Designing a minibinder against the folate pathway enzyme HPPK

A phenylalanine on one of the target's helices was the landmark of this site, with small aliphatic residues beside it, a cluster of acidic side chains nearby and a proline-containing loop to one side. The target was 2-amino-4-hydroxy-6-hydroxymethyldihydropteridine pyrophosphokinase (HPPK) from Pseudomonadota, and the binder was a 75-residue helical protein. Nothing here was measured: the structures were predicted, and every effect on binding was a computational judgment of the modelled interface.

Target sequence: MTTADPGNAATGCIAYVALGANLGRPIDTLKAALTELAGLPAARLRARSSLYRTAPVGLKQQPDFINAVACLDIPDRRLLPPQALLAALFAIEERFGRQRSVPNAARTLDLDLLLYGEERLHTPQLMLPHPRMHQRAFVLAPLLEIAPDCMIPGHGAATTLLAACRDQTIEKLNLPC

Starting binder: MDIYMLYILLLIYKNSKNAEEFMERFAYYMHRQYGDPDDSGLSKFLQKMKKKSKTMTLEEFAKEFIKEFSKFLSQ

Computed backbone of the complex, before any changes:
Amino acid sequence: MTTADPGNAATGCIAYVALGANLGRPIDTLKAALTELAGLPAARLRARSSLYRTAPVGLKQQPDFINAVACLDIPDRRLLPPQALLAALFAIEERFGRQRSVPNAARTLDLDLLLYGEERLHTPQLMLPHPRMHQRAFVLAPLLEIAPDCMIPGHGAATTLLAACRDQTIEKLNLPC
Amino acid sequence: MDIYMLYILLLIYKNSKNAEEFMERFAYYMHRQYGDPDDSGLSKFLQKMKKKSKTMTLEEFAKEFIKEFSKFLSQ
Repeated sequence: MTTADPGNAATGCIAYVALGANLGRPIDTLKAALTELAGLPAARLRARSSLYRTAPVGLKQQPDFINAVACLDIPDRRLLPPQALLAALFAIEERFGRQRSVPNAARTLDLDLLLYGEERLHTPQLMLPHPRMHQRAFVLAPLLEIAPDCMIPGHGAATTLLAACRDQTIEKLNLPC
Repeated sequence: MDIYMLYILLLIYKNSKNAEEFMERFAYYMHRQYGDPDDSGLSKFLQKMKKKSKTMTLEEFAKEFIKEFSKFLSQ
């Protein structure tokens, strides 16, 4: 075993997470969720997009969504594999949802795993890339803000994909801190 | 079934009042991460378990769910 073999271990990677909320105070919810992401063990919050507003699809009586994308640095994939990251995201969501005893299981926060390095997974428990990210302006626009050269495995350049979503209205918010 | 999925099911169980809520939470979770649960048997699995959720206690349903989901995943 050599002491200076830079290619022998599982290296780090970048993961992207989509954040969405439309119930209660969604801007405050996303800000709090970003803090939770920054505190994940074995991960570091590398970047976050601006907040974006979008109209709800299919359900006209819901408030607008507030969306963002976060970039996580994962220094050691063995400590936080894709399935573990997904479970950690779910645990965060449940903490936000536990404050409401709603019979139809409504949620205040969605955290979706979009990309985990170059991984392509097709299992009943996890699909990567996220199966619908390539069709969603509310994912692609914030993603491109923080990763302008992003290529989505199996789908190509995110810039091209966003151009195909022109029928989806989305507004970038310029909020003071 | 891996330990991460079991952890997710535990959280759903802990935060559900009854079997129907467990099923609603699980279905929502699956819909978000997966595409359309159409032809692969997932839709049939979800429909079957939704039906059972109407007639079982939460504890009975969770045990039945773990058994049936493990069986589904092994296919």

That phenylalanine was target F90. The binder's first helix lay across it, while the second reached the acidic residues E93, D110 and D112. Each round made substitutions in the baseline, meaning the best design up to that point.

Round 1 swapped in E21→R and R32→L, both in helix 2, and left a predicted binder that was far weaker. The variant could not be placed reliably on the target. Binder E21 had made no lasting contact, but R32 had formed salt bridges with target E93, D110 and D112 and hydrogen-bonded to the L111 backbone. Leucine offers neither charge nor side-chain donors, making it the likelier culprit, though the pair was not separated.

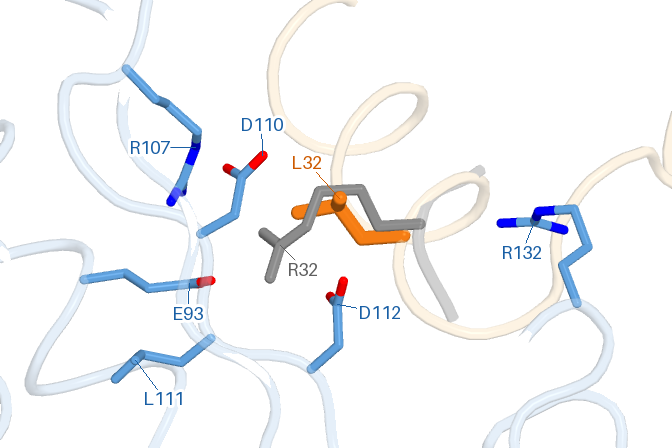
R32→L laid onto the earlier pose near target E93, D110 and D112, with the old side chain gray, the new one orange and target residues blue. Dashes in these pictures mark polar contacts in a single prediction; the text goes by what most predictions agree on, which may be fewer bonds.

In silico, round 2's E24→V and L73→W lowered affinity. Position 24 in helix 2 had no consistent target contact either way. In helix 4, tryptophan rested against target P124 and Q125 just as leucine had. The larger ring found no new partner, but the contacts did not explain the loss.

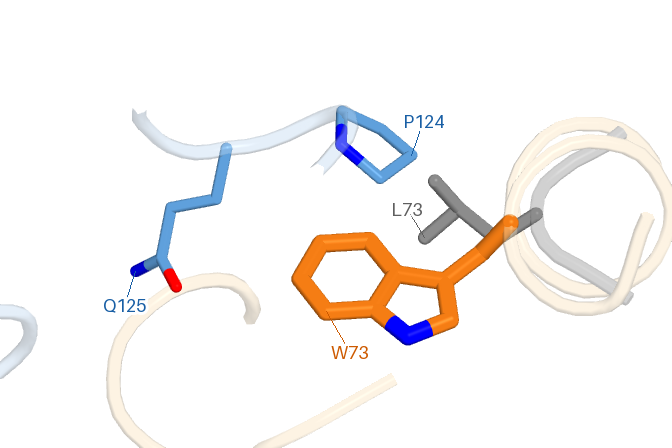
L73→W beside target P124 and Q125.

The short version for round 3, R32→Y alone: likely much worse binding. Again no dependable pose emerged. Tyrosine can donate a hydrogen bond, but it is neutral and bulky, so the acidic cluster probably needed the positive charge that arginine had supplied.

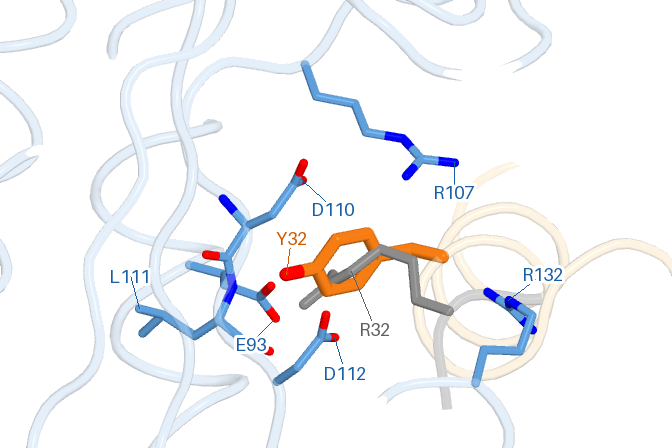
R32→Y with target E93, D110, L111 and D112.

With R32→K and Y34→L in round 4, engagement with the target likely remained steady. Lysine kept the salt bridges to E93 and D112 and the bond to the L111 backbone, though it lost D110. In the loop after helix 2, leucine touched target P124 and L126, where tyrosine had touched T123, P124 and M127. The result supported the need for a cation at 32, although one substitution could have offset the other. The baseline stayed.

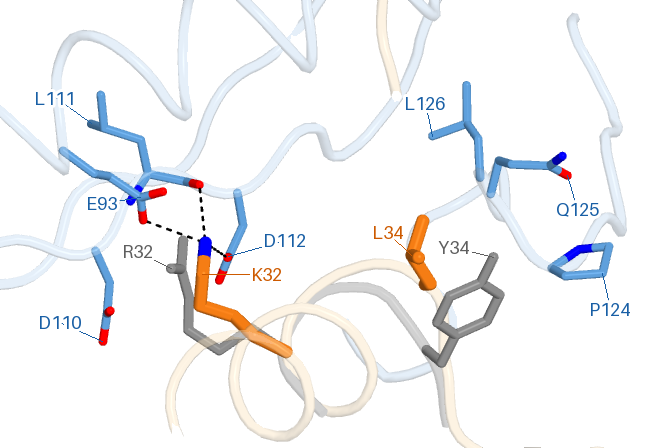
R32→K and Y34→L near target E93, D112, P124 and L126.

Computationally, round 5's binder, carrying R25→Y and Y34→R, bound comparably to the baseline. Position 25 in helix 2 traded a salt bridge with target E94 for contact with R98. The new R34 hydrogen-bonded to the backbone of T123 and P124, and binder E21 picked up a salt bridge with target R100. Gains and losses may have cancelled, and neither substitution was kept.

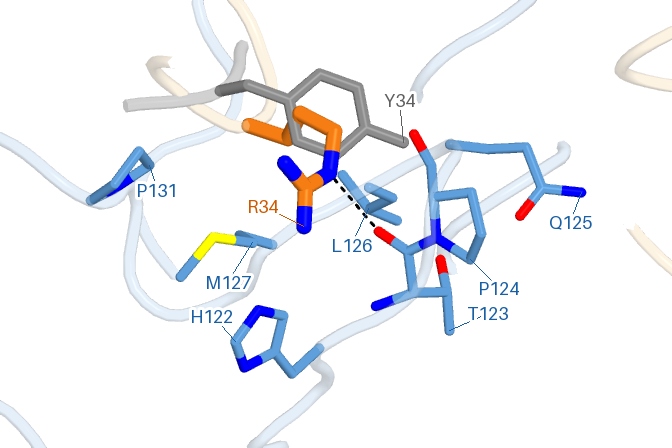
Y34→R against the target stretch from H122 to M127.

The predicted binding call for round 6, I12→M in helix 1, was a gain. Both residues leaned on target F90, so no new partner accounted for it. Methionine is unbranched and flexible, and its sulfur sits well against aromatic rings, so it may simply have fitted more closely. M12 joined the baseline.

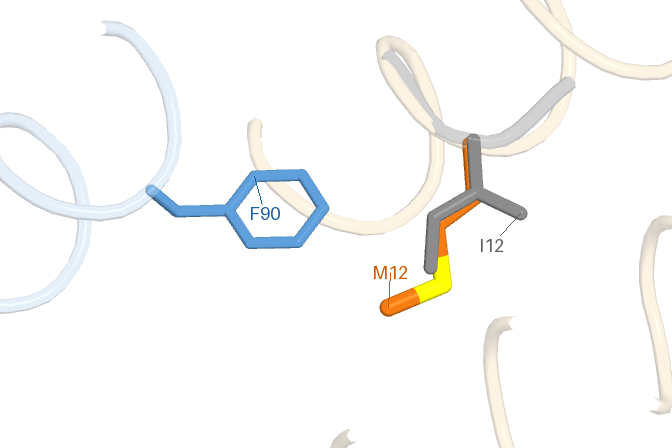
I12→M next to target F90.

Round 7 swapped in Y34→L and F69→Y and produced a stronger predicted binder. In this baseline, Y34 had rested only on target P124 and made a backbone hydrogen bond to R132, whereas leucine nestled against P124, Q125, L126 and M127. In helix 4, F69 had no regular contact, and tyrosine just grazed P124 and Q125. The leucine's broader fit was an appealing explanation, but it had brought no net gain alongside K32 in round 4, and neither substitution was tested alone. Both were carried forward.

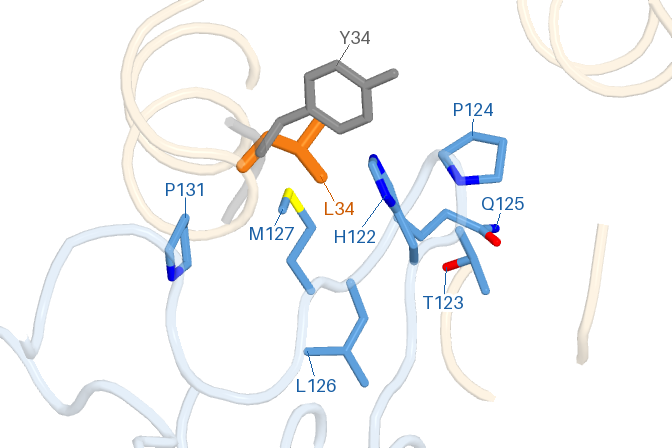
Y34→L among target P124, Q125, L126 and M127.

In round 8, M5→T and Y69→N sharply reduced affinity in silico. Binder M5 in helix 1 had lain against target Q125, which threonine hardly reached, and N69 lost the tyrosine's light touch on the same loop. Both replacements were shorter, more polar and less suited to a helix, so the binder's own fold may have suffered too.

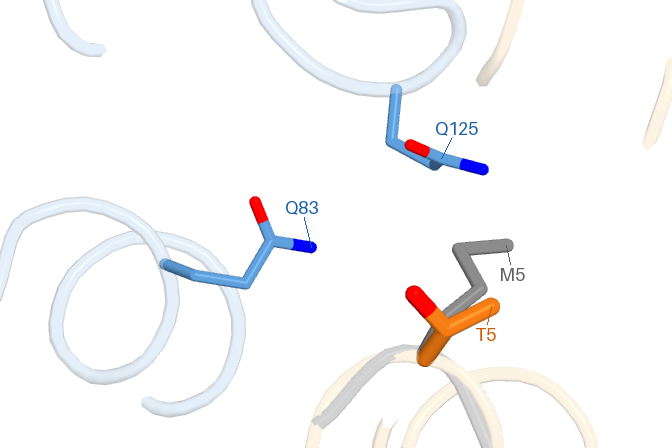
M5→T near target Q83 and Q125.

For round 9, L11→V in helix 1, the short version was likely worse binding. Leucine had sat against target F90 and A91, while valine touched F90 and E94. Being shorter and branched close to the backbone, valine probably covered that nonpolar patch less well.

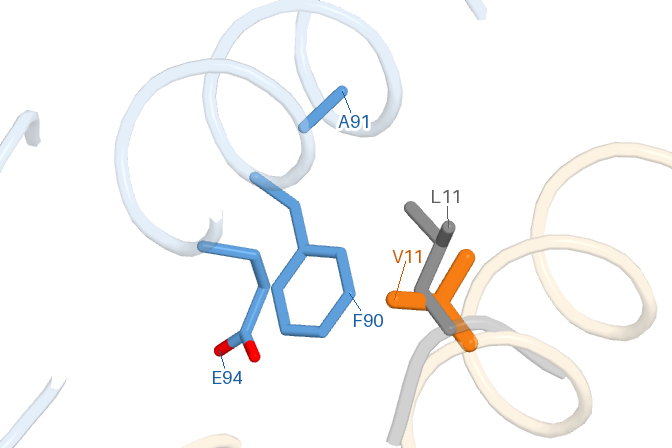
L11→V with target F90, A91 and E94.

The round 10 variant had Y4→T and M12→Q, and its engagement likely faded a great deal. Near the start of helix 1, tyrosine had covered target Q83 and A84, but threonine reached only Q83. Glutamine still met F90, though with a polar amide in place of a thioether. Binder I8, Y29 and L73 also lost contact with target A87, L86 and Q125 respectively, suggesting a wider loosening that could not be pinned on either substitution.

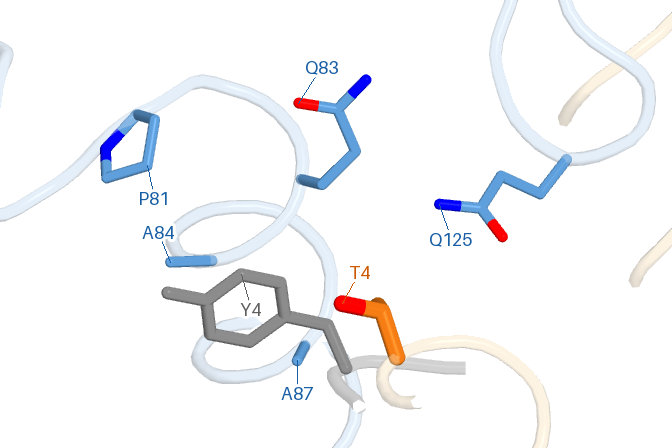
Y4→T near target P81, Q83, A84 and A87.

Round 11's L11→F compared very unfavorably with the baseline in predicted binding. Phenylalanine touched the same F90 and A91 as leucine, so the contacts alone gave no reason. Taken with the valine result, it suggested a space suited to leucine's shape, where a rigid ring was too much and a short branch too little.

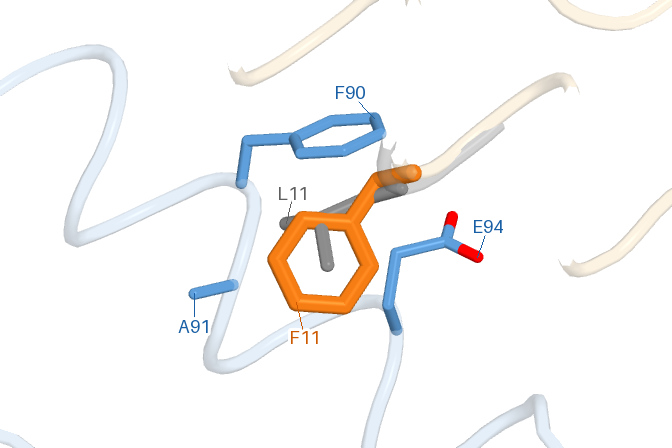
L11→F facing target F90, A91 and E94.

For R25→K and Y29→F in round 12, the computed call was a gain. Both helix 2 positions kept their partners, with K25 bridging to target E94 and F29 sitting against L86 and F90, while binder L73 lost Q125. Removing a hydroxyl from a nonpolar patch could have eased burial, but the lysine might equally have contributed. Both entered the baseline.

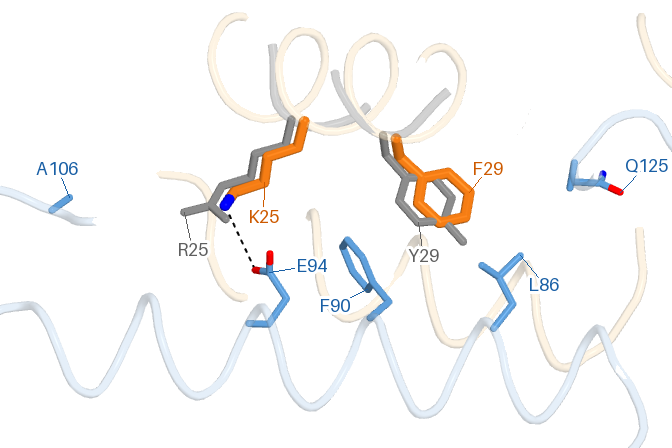
Y29→F and R25→K with target L86, F90 and E94.

Swapping in Y4→H and L73→I in round 13 left an equally good binder, by prediction. Histidine kept target Q83 and A84 but gave up P81, and isoleucine met P124 as leucine had. A smaller ring at 4 and a similar aliphatic at 73 seemed tolerable together, but neither was adopted.

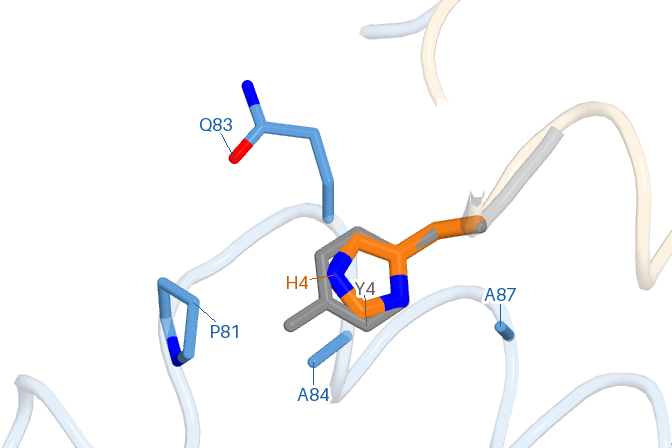
Y4→H beside target P81, Q83 and A84.

Round 14's I8→V did not appreciably alter modelled affinity. Valine retained both of isoleucine's partners, target A87 and F90, so the extra carbon at this helix 1 position apparently added little. I8 stayed.

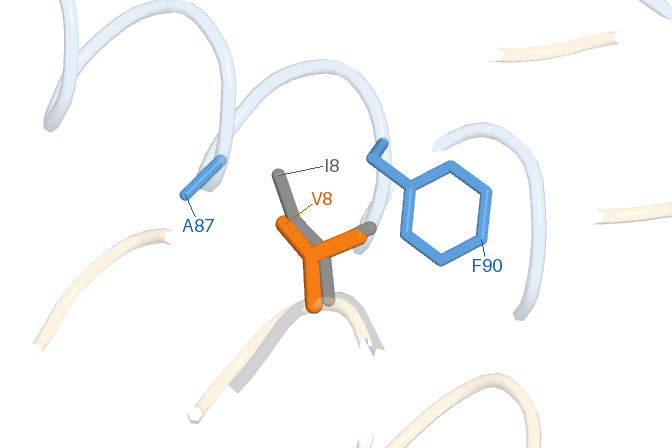
I8→V against target A87 and F90.

Round 15 brought M12→A and H31→Q, and likely worse binding. Alanine still touched F90, but with far less surface to offer. Position 31 in helix 2 kept its hydrogen bond to target R132, a backbone interaction needing no particular side chain. Elsewhere, binder L34 lost M127, and R32 came close to the like-charged target R107. Shrinking residue 12 was the more plausible cause, though it was not isolated.

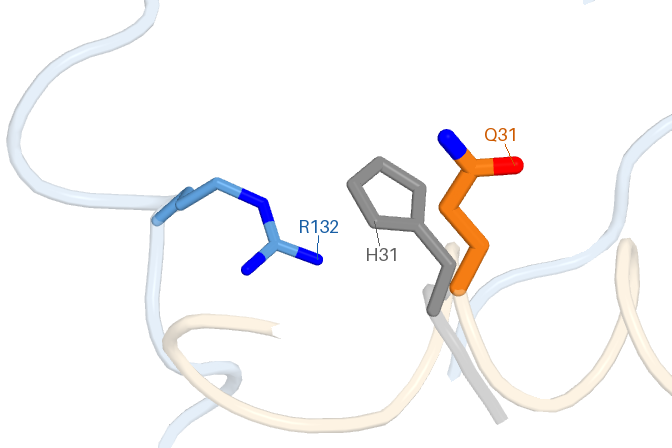
H31→Q near target R132.

The best design overall was the one from round 12, carrying I12→M, R25→K, Y29→F, Y34→L and F69→Y. Its interface was confidently modelled, with Y69 now hydrogen-bonded to target Q125, and it was predicted to bind far better than the starting design.

Final binder: MDIYMLYILLLMYKNSKNAEEFMEKFAYFMHRQLGDPDDSGLSKFLQKMKKKSKTMTLEEFAKEFIKEYSKFLSQ

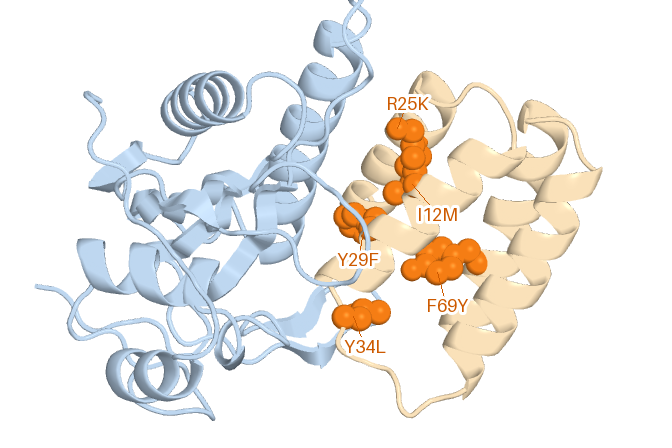
The final complex, with the target pale blue, the binder pale orange and side chains that differ from the start as orange spheres.

For this target, the predictions favored a positive charge at binder position 32, facing E93, D110 and D112. Arginine reached the whole cluster, lysine looked workable, and variants with neutral residues there lost a reliable pose. They also favored well-fitted nonpolar side chains around target F90: isoleucine or valine at 8, leucine at 11, methionine at 12, and phenylalanine at 29, which arrived together with a lysine at 25 facing E94.

Along the target's P124 to M127 stretch, the preferred combination was methionine at 5, leucine at 34, tyrosine at 69 and a medium aliphatic at 73, while a ring at 4 covered Q83 and A84. Most of those preferences came from paired substitutions and were less certain. The things to avoid, by these predictions, were removing the charge at 32, putting valine or phenylalanine at 11, and trading the larger side chains at 4, 5, 12 and 69 for small or polar ones that cannot cover the same surface.